The binder covers a surface made mostly of loops on the catalytic domain of an L,D-transpeptidase from Burkholderiales. Here exposed phenylalanines and leucines lie among glycines and several positively charged arginines. The binder itself is a helical miniprotein of 90 residues. All structures and outcomes described here are computational predictions, and none has been checked in the laboratory.

Target sequence: MMELEPLHIRISVRDQTLRLAGAAQKIYYPISTARLGVGCGFGSFRTPTGLHRVRIKIGAGLPINSILAARRPTGMLLDDELQHSNPGRDWILTRILWLDGLELGINKGGLVDTLRRHIYIHGTADEASIGKPASHGCIRMRNADLVDLFDRVQNGVQVVIEA

Starting binder sequence: METPLQLLAKIIVNIDNPKEFKKLVKEYAKMGGSFYEDVKDLAKELKKFYKKAGSPEKLLKELLRQSTPEEREEILEGLKPFGDIYEKVQ

Backbone model:
């Protein structure tokens, strides 16, 4: 134990897993990334890769299934009526970990900027899809897993997204 | 079937046509299952890129330059109906 790694997140698109590692932690969560695969481009509906950090955590203290819109809590909880009334909706639930790219020209700046693309780690109503690529660019998690991850990390935590 | 990047190319071509731009952005939102308000913010970002680039052709060139070969092919396919711009960006 000469040196402990700082706490960090590793996302494997290939394996559809998110690993929280370092600081004597090693926790795996299943995830869902973009159905169309990896890509950093604006409007690509693809999951960006490379070195990132969590810039902003949103939703502390909210009940599970709290609906977020435009990065703000709505005060509403997702229920069966809302789902039936909005088929095909990609609900953003529970928490947001808003990602910021750290590699200029790859995932930061111009038309390859993860932050400006609004790429999040967030909760989903489609928990059945977790473990398979099904999103439109963001990283989806089961709502309970997301609460657990959210409570373990601080703003600034490093996130590496690998193909 | 139209891909997100094919639609994005059409959105950029029509960025100075408010009615068509709004229509295409709504189609883009539907494609992603998104709340309109979230896509509206991304559309605002796109307009900022447009103002910085100075023209649809310059914005498209920058988008193509930063795209993978697969993404580039999709963008170009979306531009084919707009022959003049399609030729200018190659």
């Amino acid at each position: 134990m000469m040196e402990l790694e700082p706490l960090h997140i590793r996302i494997s698109v290939r394996d559809q897993t998110l690993r929280l590692a370092g600081a004597a932690q090693k926790i795996y969560y299943p995830i869902s990334t973009a159905r169309l695969g990896v890509g950093c481009g604006f409007g690509s509906f693809r999951t960006p890769t490379g070195l990132h950090r969590v810039r902003i955590k949103i939703g502390a203290g909210l009940p599970i299934n709290s609906i977020l819109a435009a990065r703000r809590p709505t005060g509403m909880l997702l229920d069966d009526e809302l789902q039936h009334s909005n088929p095909g909706r990609d609900w953003i639930l529970t928490r947001i970990l808003w990602l910021d790219g750290l590699e200029l020209g790859i995932n930061k700046g111009g038309l390859v900027d993860t932050l400006r693309r609004h790429i999040y780690i967030h909760g989903t109503a489609d928990e059945a899809s977790i473990g398979k690529p099904a999103s439109h660019g963001c990283i989806r998690m089961r709502n309970a897993d997301l609460v657990d991850l959210f409570d373990r990390v601080q703003n600034g935590v490093q996130v590496v997204i690998e193909a | 079937m139209e891909t997100p990047l094919q639609l994005l190319a059409k959105i950029i071509v029509n960025i100075d046509n408010p009615k068509e731009f709004k229509k295409l952005v709504k189609e883009y939102a539907k494609m992603g299952g998104s709340f309109y308000e979230d896509v509206k913010d991304l559309a605002k970002e796109l307009k900022k890129f447009y103002k910085k680039a100075g023209s649809p052709e310059k914005l498209l060139k920058e988008l193509l330059r930063q795209s993978t070969p697969e993404e580039r092919e999709e963008i170009l396919e979306g531009l084919k109906p707009f022959g003049d711009i399609y030729e200018k960006v190659q």

At the start, the binder's first three helices gather around the target's F42 and F45, and its fourth helix lies against the target's L111. Acidic binder residues pair with the target's R46, R71 and R116. Each step alters the working design, meaning the best one found so far, and is judged against it.

## Step 1: Q66E

Q66E, in the binder's fourth helix, leaves the modelled interaction about as strong as before. The glutamine packs against the target's L111 and V112 and hydrogen bonds to their backbone, whereas the glutamate only grazes these residues and G105. Glutamate has a similar shape but lacks the amide that lets glutamine donate hydrogen bonds. Since the bonds disappear without a clear penalty, they probably contribute little. The working design keeps Q66.

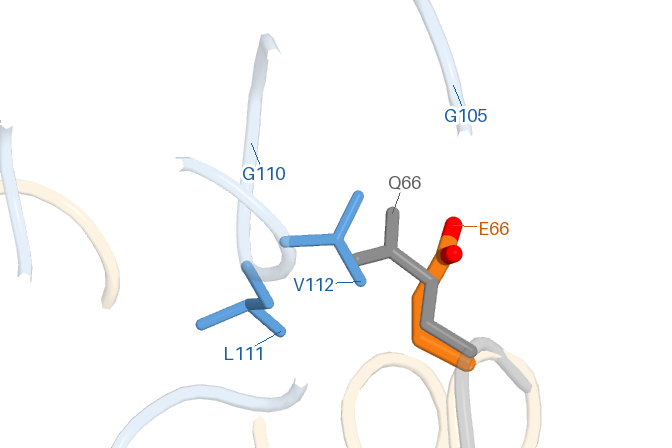
Q66E beside target residues G105, G110, L111 and V112, with the old side chain in gray, the new one in orange and the target's residues in blue. Dashes in these pictures mark polar contacts in a single prediction; a bond that most other predictions lack is treated as absent in the text.

## Step 2: F49S

F49S, in the third helix, gives a better predicted binder. The phenylalanine packs against the target's F42, G110, L111 and R116, and the much smaller serine gives this up for a hydrogen bond to R116. The backbone of the binder's E45 also gains a hydrogen bond to R116, while the binder's Q66 loses its bond to the target's V112.

Removing an aromatic ring from an interface is often costly. Here the ring may have been crowding the arginine, which can now reach polar partners on the helix. F49S is carried forward.

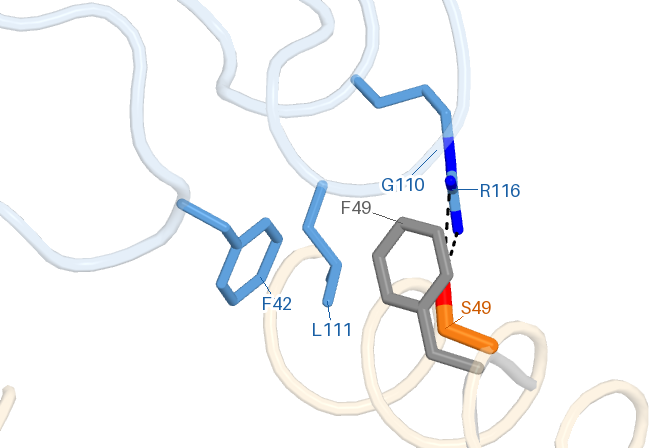
F49S with target residues F42, G110, L111 and R116.

## Step 3: L63F

With L63F in the fourth helix, the modelled interaction gets much weaker. The leucine rests on the target's L111, and the phenylalanine reaches both L111 and F42. However, the hydrogen bonds from the binder's S49 and E45 backbone to the target's R116 are lost. A plausible reading is that the larger ring disturbs the neighbouring fit, at a cost that the extra hydrophobic contact cannot repay. L63 stays.

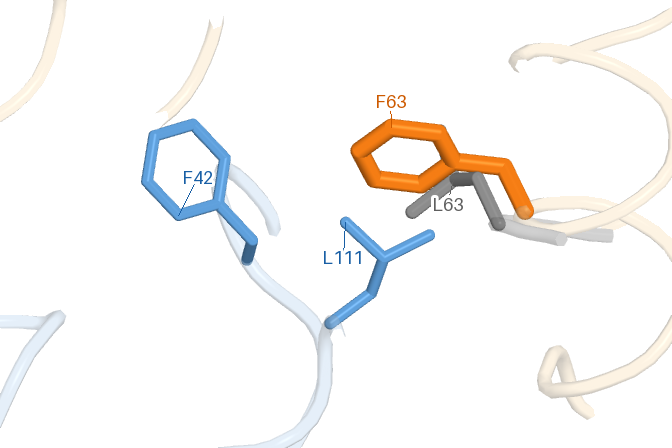
L63F with target residues F42 and L111.

## Step 4: D41L

D41L, in the third helix, is expected to hurt considerably. The aspartate forms a salt bridge with the target's R71, while the leucine, similarly branched but uncharged, packs on A70 instead. The binder's L42 also loses its packing on the target's R117 and H118, and the binder's D38 trades a salt bridge with R89 for a hydrogen bond to the A70 backbone.

New contacts from the binder's S34 and F35 to the target's R89 and W91 do not make up the difference. The charge pair with R71 may help hold this helix in position. The change is dropped.

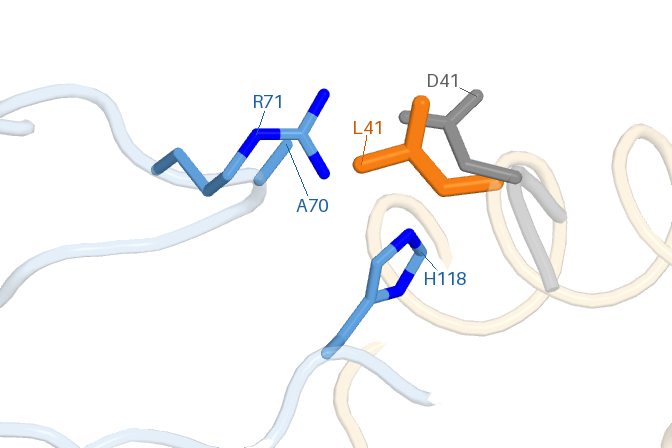
D41L with target residues A70, R71 and H118.

## Step 5: E45D

Shortening a third-helix side chain with E45D makes no appreciable difference in silico. Both acids form a salt bridge with the target's R116, although the hydrogen bond from the binder's backbone at this position disappears. Arginine is long and flexible, so it can probably meet a carboxylate at either distance. The working design retains E45.

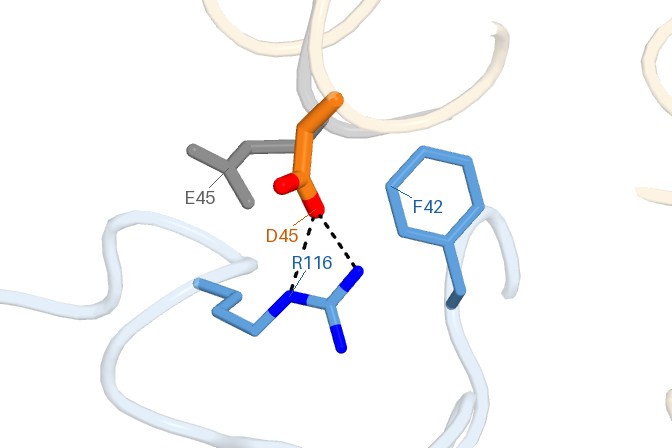
E45D with target residues F42 and R116.

## Step 6: S34M

S34M, in the loop between the second and third helices, outperforms the working design in silico. The serine has no stable contact with the target, and the methionine merely brushes R89. More happens around it: the binder's Y28 hydrogen bonds to the backbone of the target's G43, the binder's G33 backbone bonds to R89, and the binder's F35 packs on I67. The salt bridge from the binder's D38 to R89 is lost.

The methionine's own contact hardly explains the gain, so it may act indirectly by changing how the loop sits. S34M joins F49S in the working design.

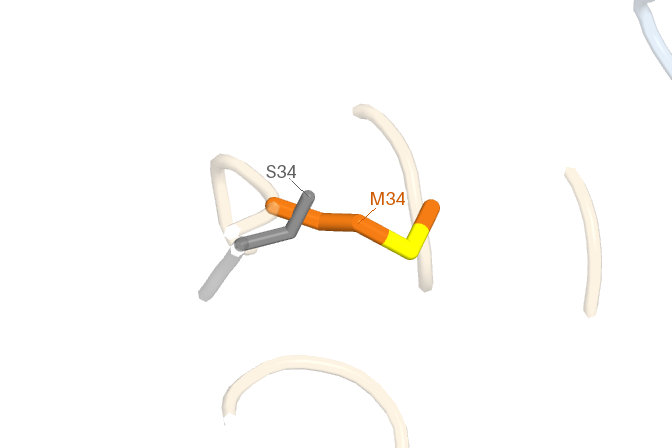
S34M, with no target residue close enough to be drawn.

## Step 7: L5Y, L42I and E74Y

Together, L5Y, L42I and E74Y make a far poorer predicted binder. In the first helix, L5 packs on the target's G43 and S44, whereas the tyrosine lies against S44 and R46 and hydrogen bonds to the arginine. In the third helix, I42 keeps the leucine's contacts with the target's F42 and H118 but misses R117. In the fifth helix, Y74 replaces a salt bridge to R46 with a glancing contact.

The binder's M34 now packs on the target's F45, but the contacts that Y28, G33 and F35 gained in step 6 vanish. Lost charge pairing and altered packing could both contribute, and no single change can be blamed. None is kept.

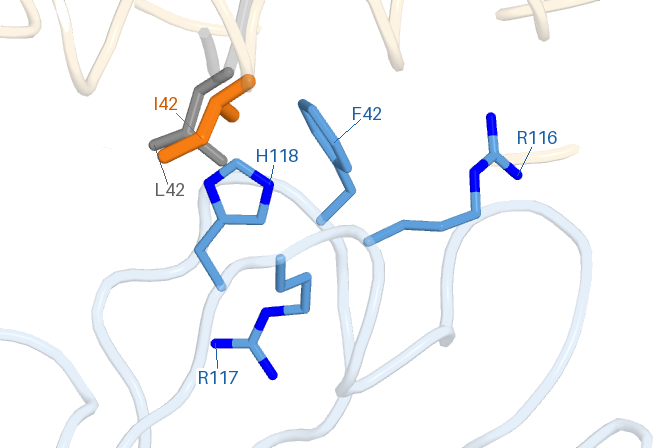
L42I with target residues F42, R116, R117 and H118.

## Step 8: P4F

The modelled interaction weakens sharply with P4F, near the start of the first helix. The proline packs on the target's L36 and F45, but the phenylalanine touches only F45, and the binder's M31 loses its own contact with that ring. Proline is compact and well suited to the first turn of a helix. A large aromatic group apparently does not fit this spot and may displace its neighbour. P4 remains.

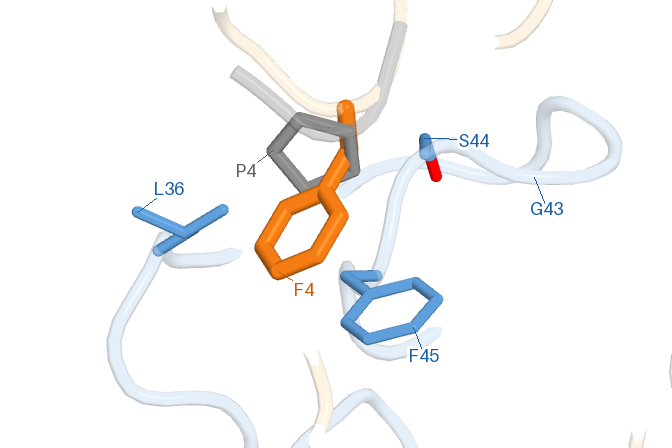
P4F with target residues L36, G43, S44 and F45.

## Step 9: P4W, D38V and L46I

The combination of P4W in the first helix with D38V and L46I in the third underperforms by a wide margin in silico. In the working design, P4 packs on the target's L36 and F45, D38 hydrogen bonds to the A70 backbone, and L46 packs on F42. The variant cannot be placed reliably on the target, so its contacts are unknown.

Tryptophan may repeat the problem of bulk suggested by P4F. Valine also lacks a hydrogen-bonding side chain, and both valine and isoleucine branch close to the backbone, which suits helices less well. These possibilities cannot be separated, and all three changes are discarded.

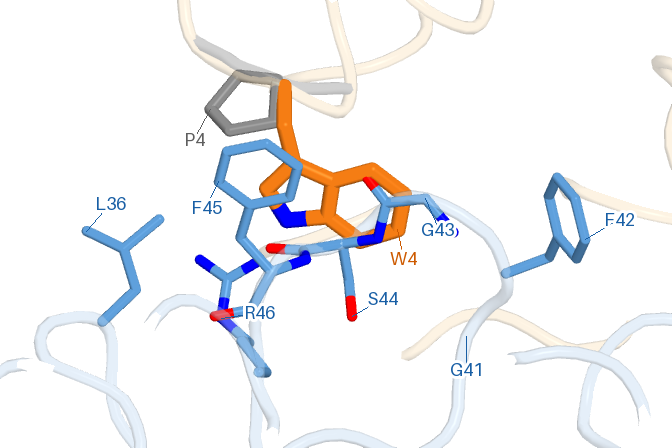
P4W, with the variant laid onto the earlier design's pose, among target residues L36, G41, F42, G43, S44, F45 and R46.

## Step 10: E70K

E70K reverses a charge in the fifth helix, and predicted binding is essentially unchanged. Although E70 pairs with the target's R46 in the starting design, it has no lasting target contact in the working design. The lysine only skims R46 and can probably turn toward solvent to avoid repulsion. The working design stays as it is.

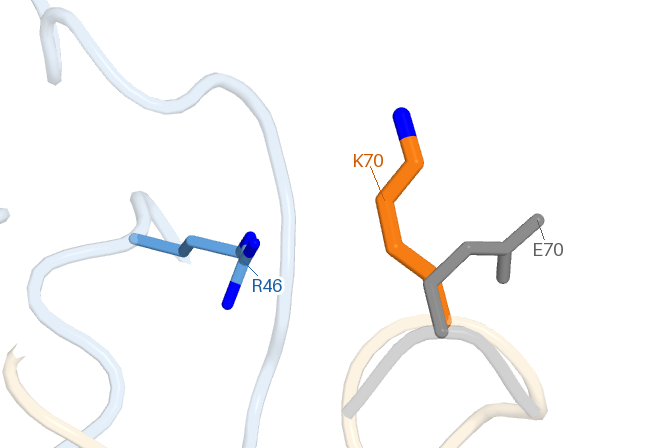
E70K with target residue R46.

## Step 11: G32K, D41F and E62D

Introducing G32K, D41F and E62D gives a much poorer predicted binder. At the end of the second helix, G32 hydrogen bonds through its backbone to the target's H136, while the lysine packs on F45 and H136 without that bond. F41 keeps the aspartate's packing on the target's H118 but cannot form the salt bridge with R71. In the fourth helix, the shorter D62 loses the glutamate's contact with L111. The step 6 contacts of the binder's Y28, G33 and F35 go as well.

The result agrees with D41L in suggesting that position 41 needs its charge, though the other two changes may share responsibility. The set is not retained.

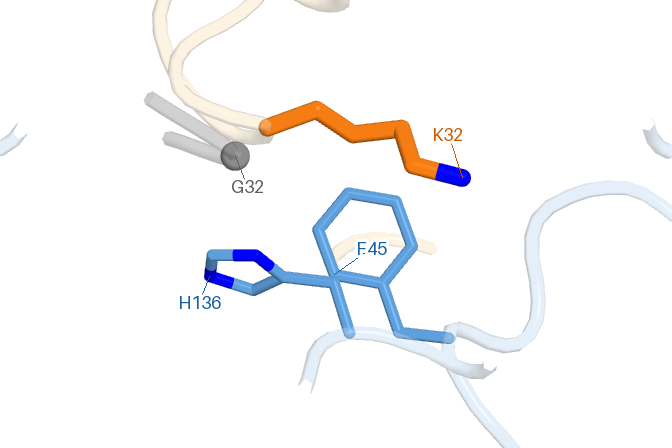
G32K with target residues F45 and H136.

## Step 12: Q66E

Q66E, now in a binder carrying F49S and S34M, again performs on a par with the working design in silico. The glutamine hydrogen bonds to the backbone of the target's L111 and packs on V112. This time the glutamate also bonds to that backbone, presumably as an acceptor, and packs on both residues. This fourth-helix position seems to accept either an amide or an acid. Q66 is left in place.

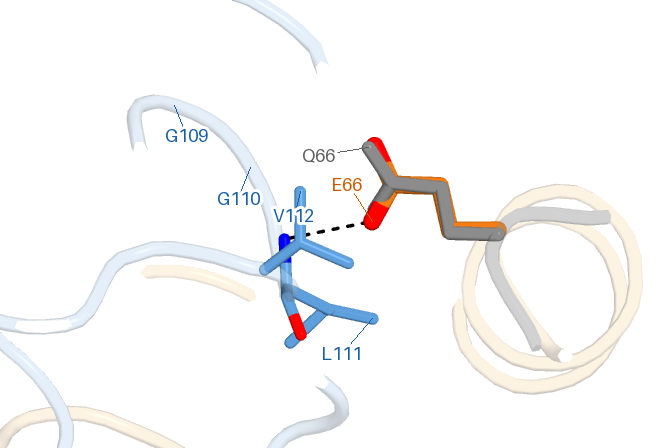
Q66E with target residues G109, G110, L111 and V112.

## Step 13: E62Q

E62Q, one turn earlier in the fourth helix, is expected neither to help nor to hurt. Glutamate and glutamine both pack on the target's L111. They have the same reach, and a leucine offers no charge to pair with, so length is probably more relevant here than charge. The change is not adopted.

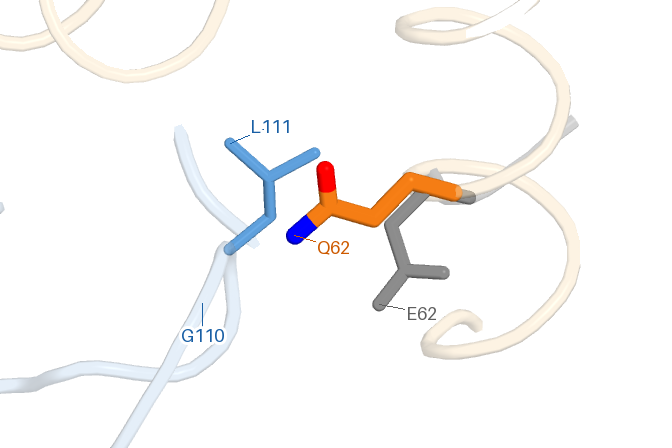
E62Q with target residues G110 and L111.

## Step 14: M31F

M31F, in the second helix, underperforms severely in silico. Like the methionine, the phenylalanine packs on the target's F45, and its backbone adds a hydrogen bond to H136. Contact with the target's G43 shifts from the binder's L5 to L8, while the binder's G33 and F35 lose their links to R89 and I67.

These contacts alone do not explain so large a drop. A flexible methionine may mould itself around F45 in a way that a rigid ring cannot. M31 is preserved.

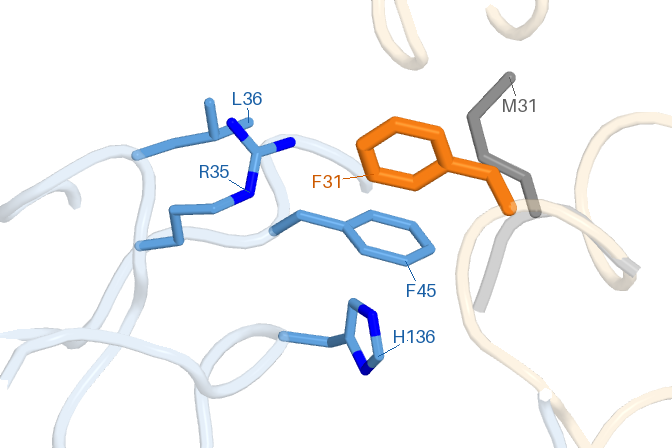
M31F with target residues R35, L36, F45 and H136.

## Step 15: F35S, E62Q and Q66E

When F35S, E62Q and Q66E are combined, the modelled interaction gets stronger. In the loop, F35 packs on the target's I67, A69, R89 and W91, whereas the serine only lightly meets A69 and R89. Q62 still packs on the target's L111, and E66 keeps the hydrogen bond to its backbone while packing on L111 instead of V112. The binder's E37 gains contact with A69. The hydrogen bonds from the binder's Y28 to G43 and G33 to R89 are lost, so they appear dispensable.

E62Q and Q66E each made little difference alone, which points toward F35S, perhaps because a smaller residue lets the third helix settle closer. But F35S is never tried by itself, and the gain belongs to the combination. All three are carried forward.

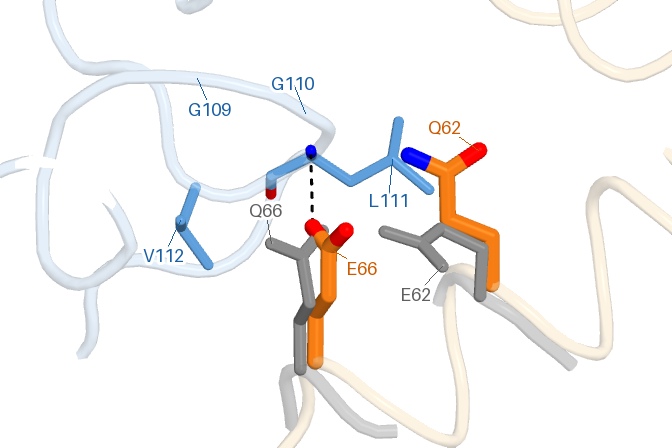
Q66E and E62Q with target residues G109, G110, L111 and V112.

## What the target wants

The best design overall carries S34M, F35S, F49S, E62Q and Q66E. It is a far better predicted binder than the starting design, and its interface is modelled with confidence.

Final binder sequence: METPLQLLAKIIVNIDNPKEFKKLVKEYAKMGGMSYEDVKDLAKELKKSYKKAGSPEKLLKQLLRESTPEEREEILEGLKPFGDIYEKVQ

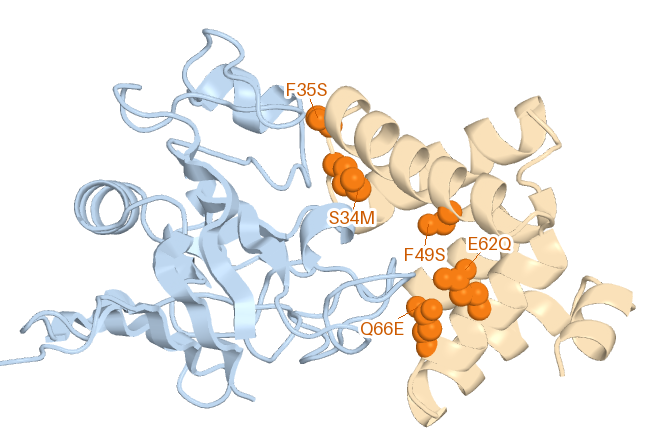
The whole final complex, with the target in pale blue, the binder in pale orange and the side chains that differ from the start as orange spheres.

The predictions favor compact or flexible nonpolar side chains around the target's exposed hydrophobic residues. The binder's P4 and M31, with Y28, cover F45; L8, L42 and L46 meet F42; and L59 and L63 rest on L111. Phenylalanine at binder position 4, 31 or 63 is best avoided, as each is expected to hurt greatly.

For the target's arginines, the predictions favor acidic and small polar partners: D41 for R71, and serine at 49 with either acid at 45 for R116. Hydrophobic replacements for D41 fare badly in the models. The binder's E71 and E74 pair with R46, although their individual value is not established.

In the binder's loop region, the favored design has methionine at 34 and serine at 35, the latter supported only in combination, and keeps G32 and G33, whose backbones bond to the target's H136 and D90. Positions 62 and 66 accept glutamate or glutamine, and position 70 tolerates a reversed charge. Overall, the predictions favor a close fit with well-placed charges over added bulk.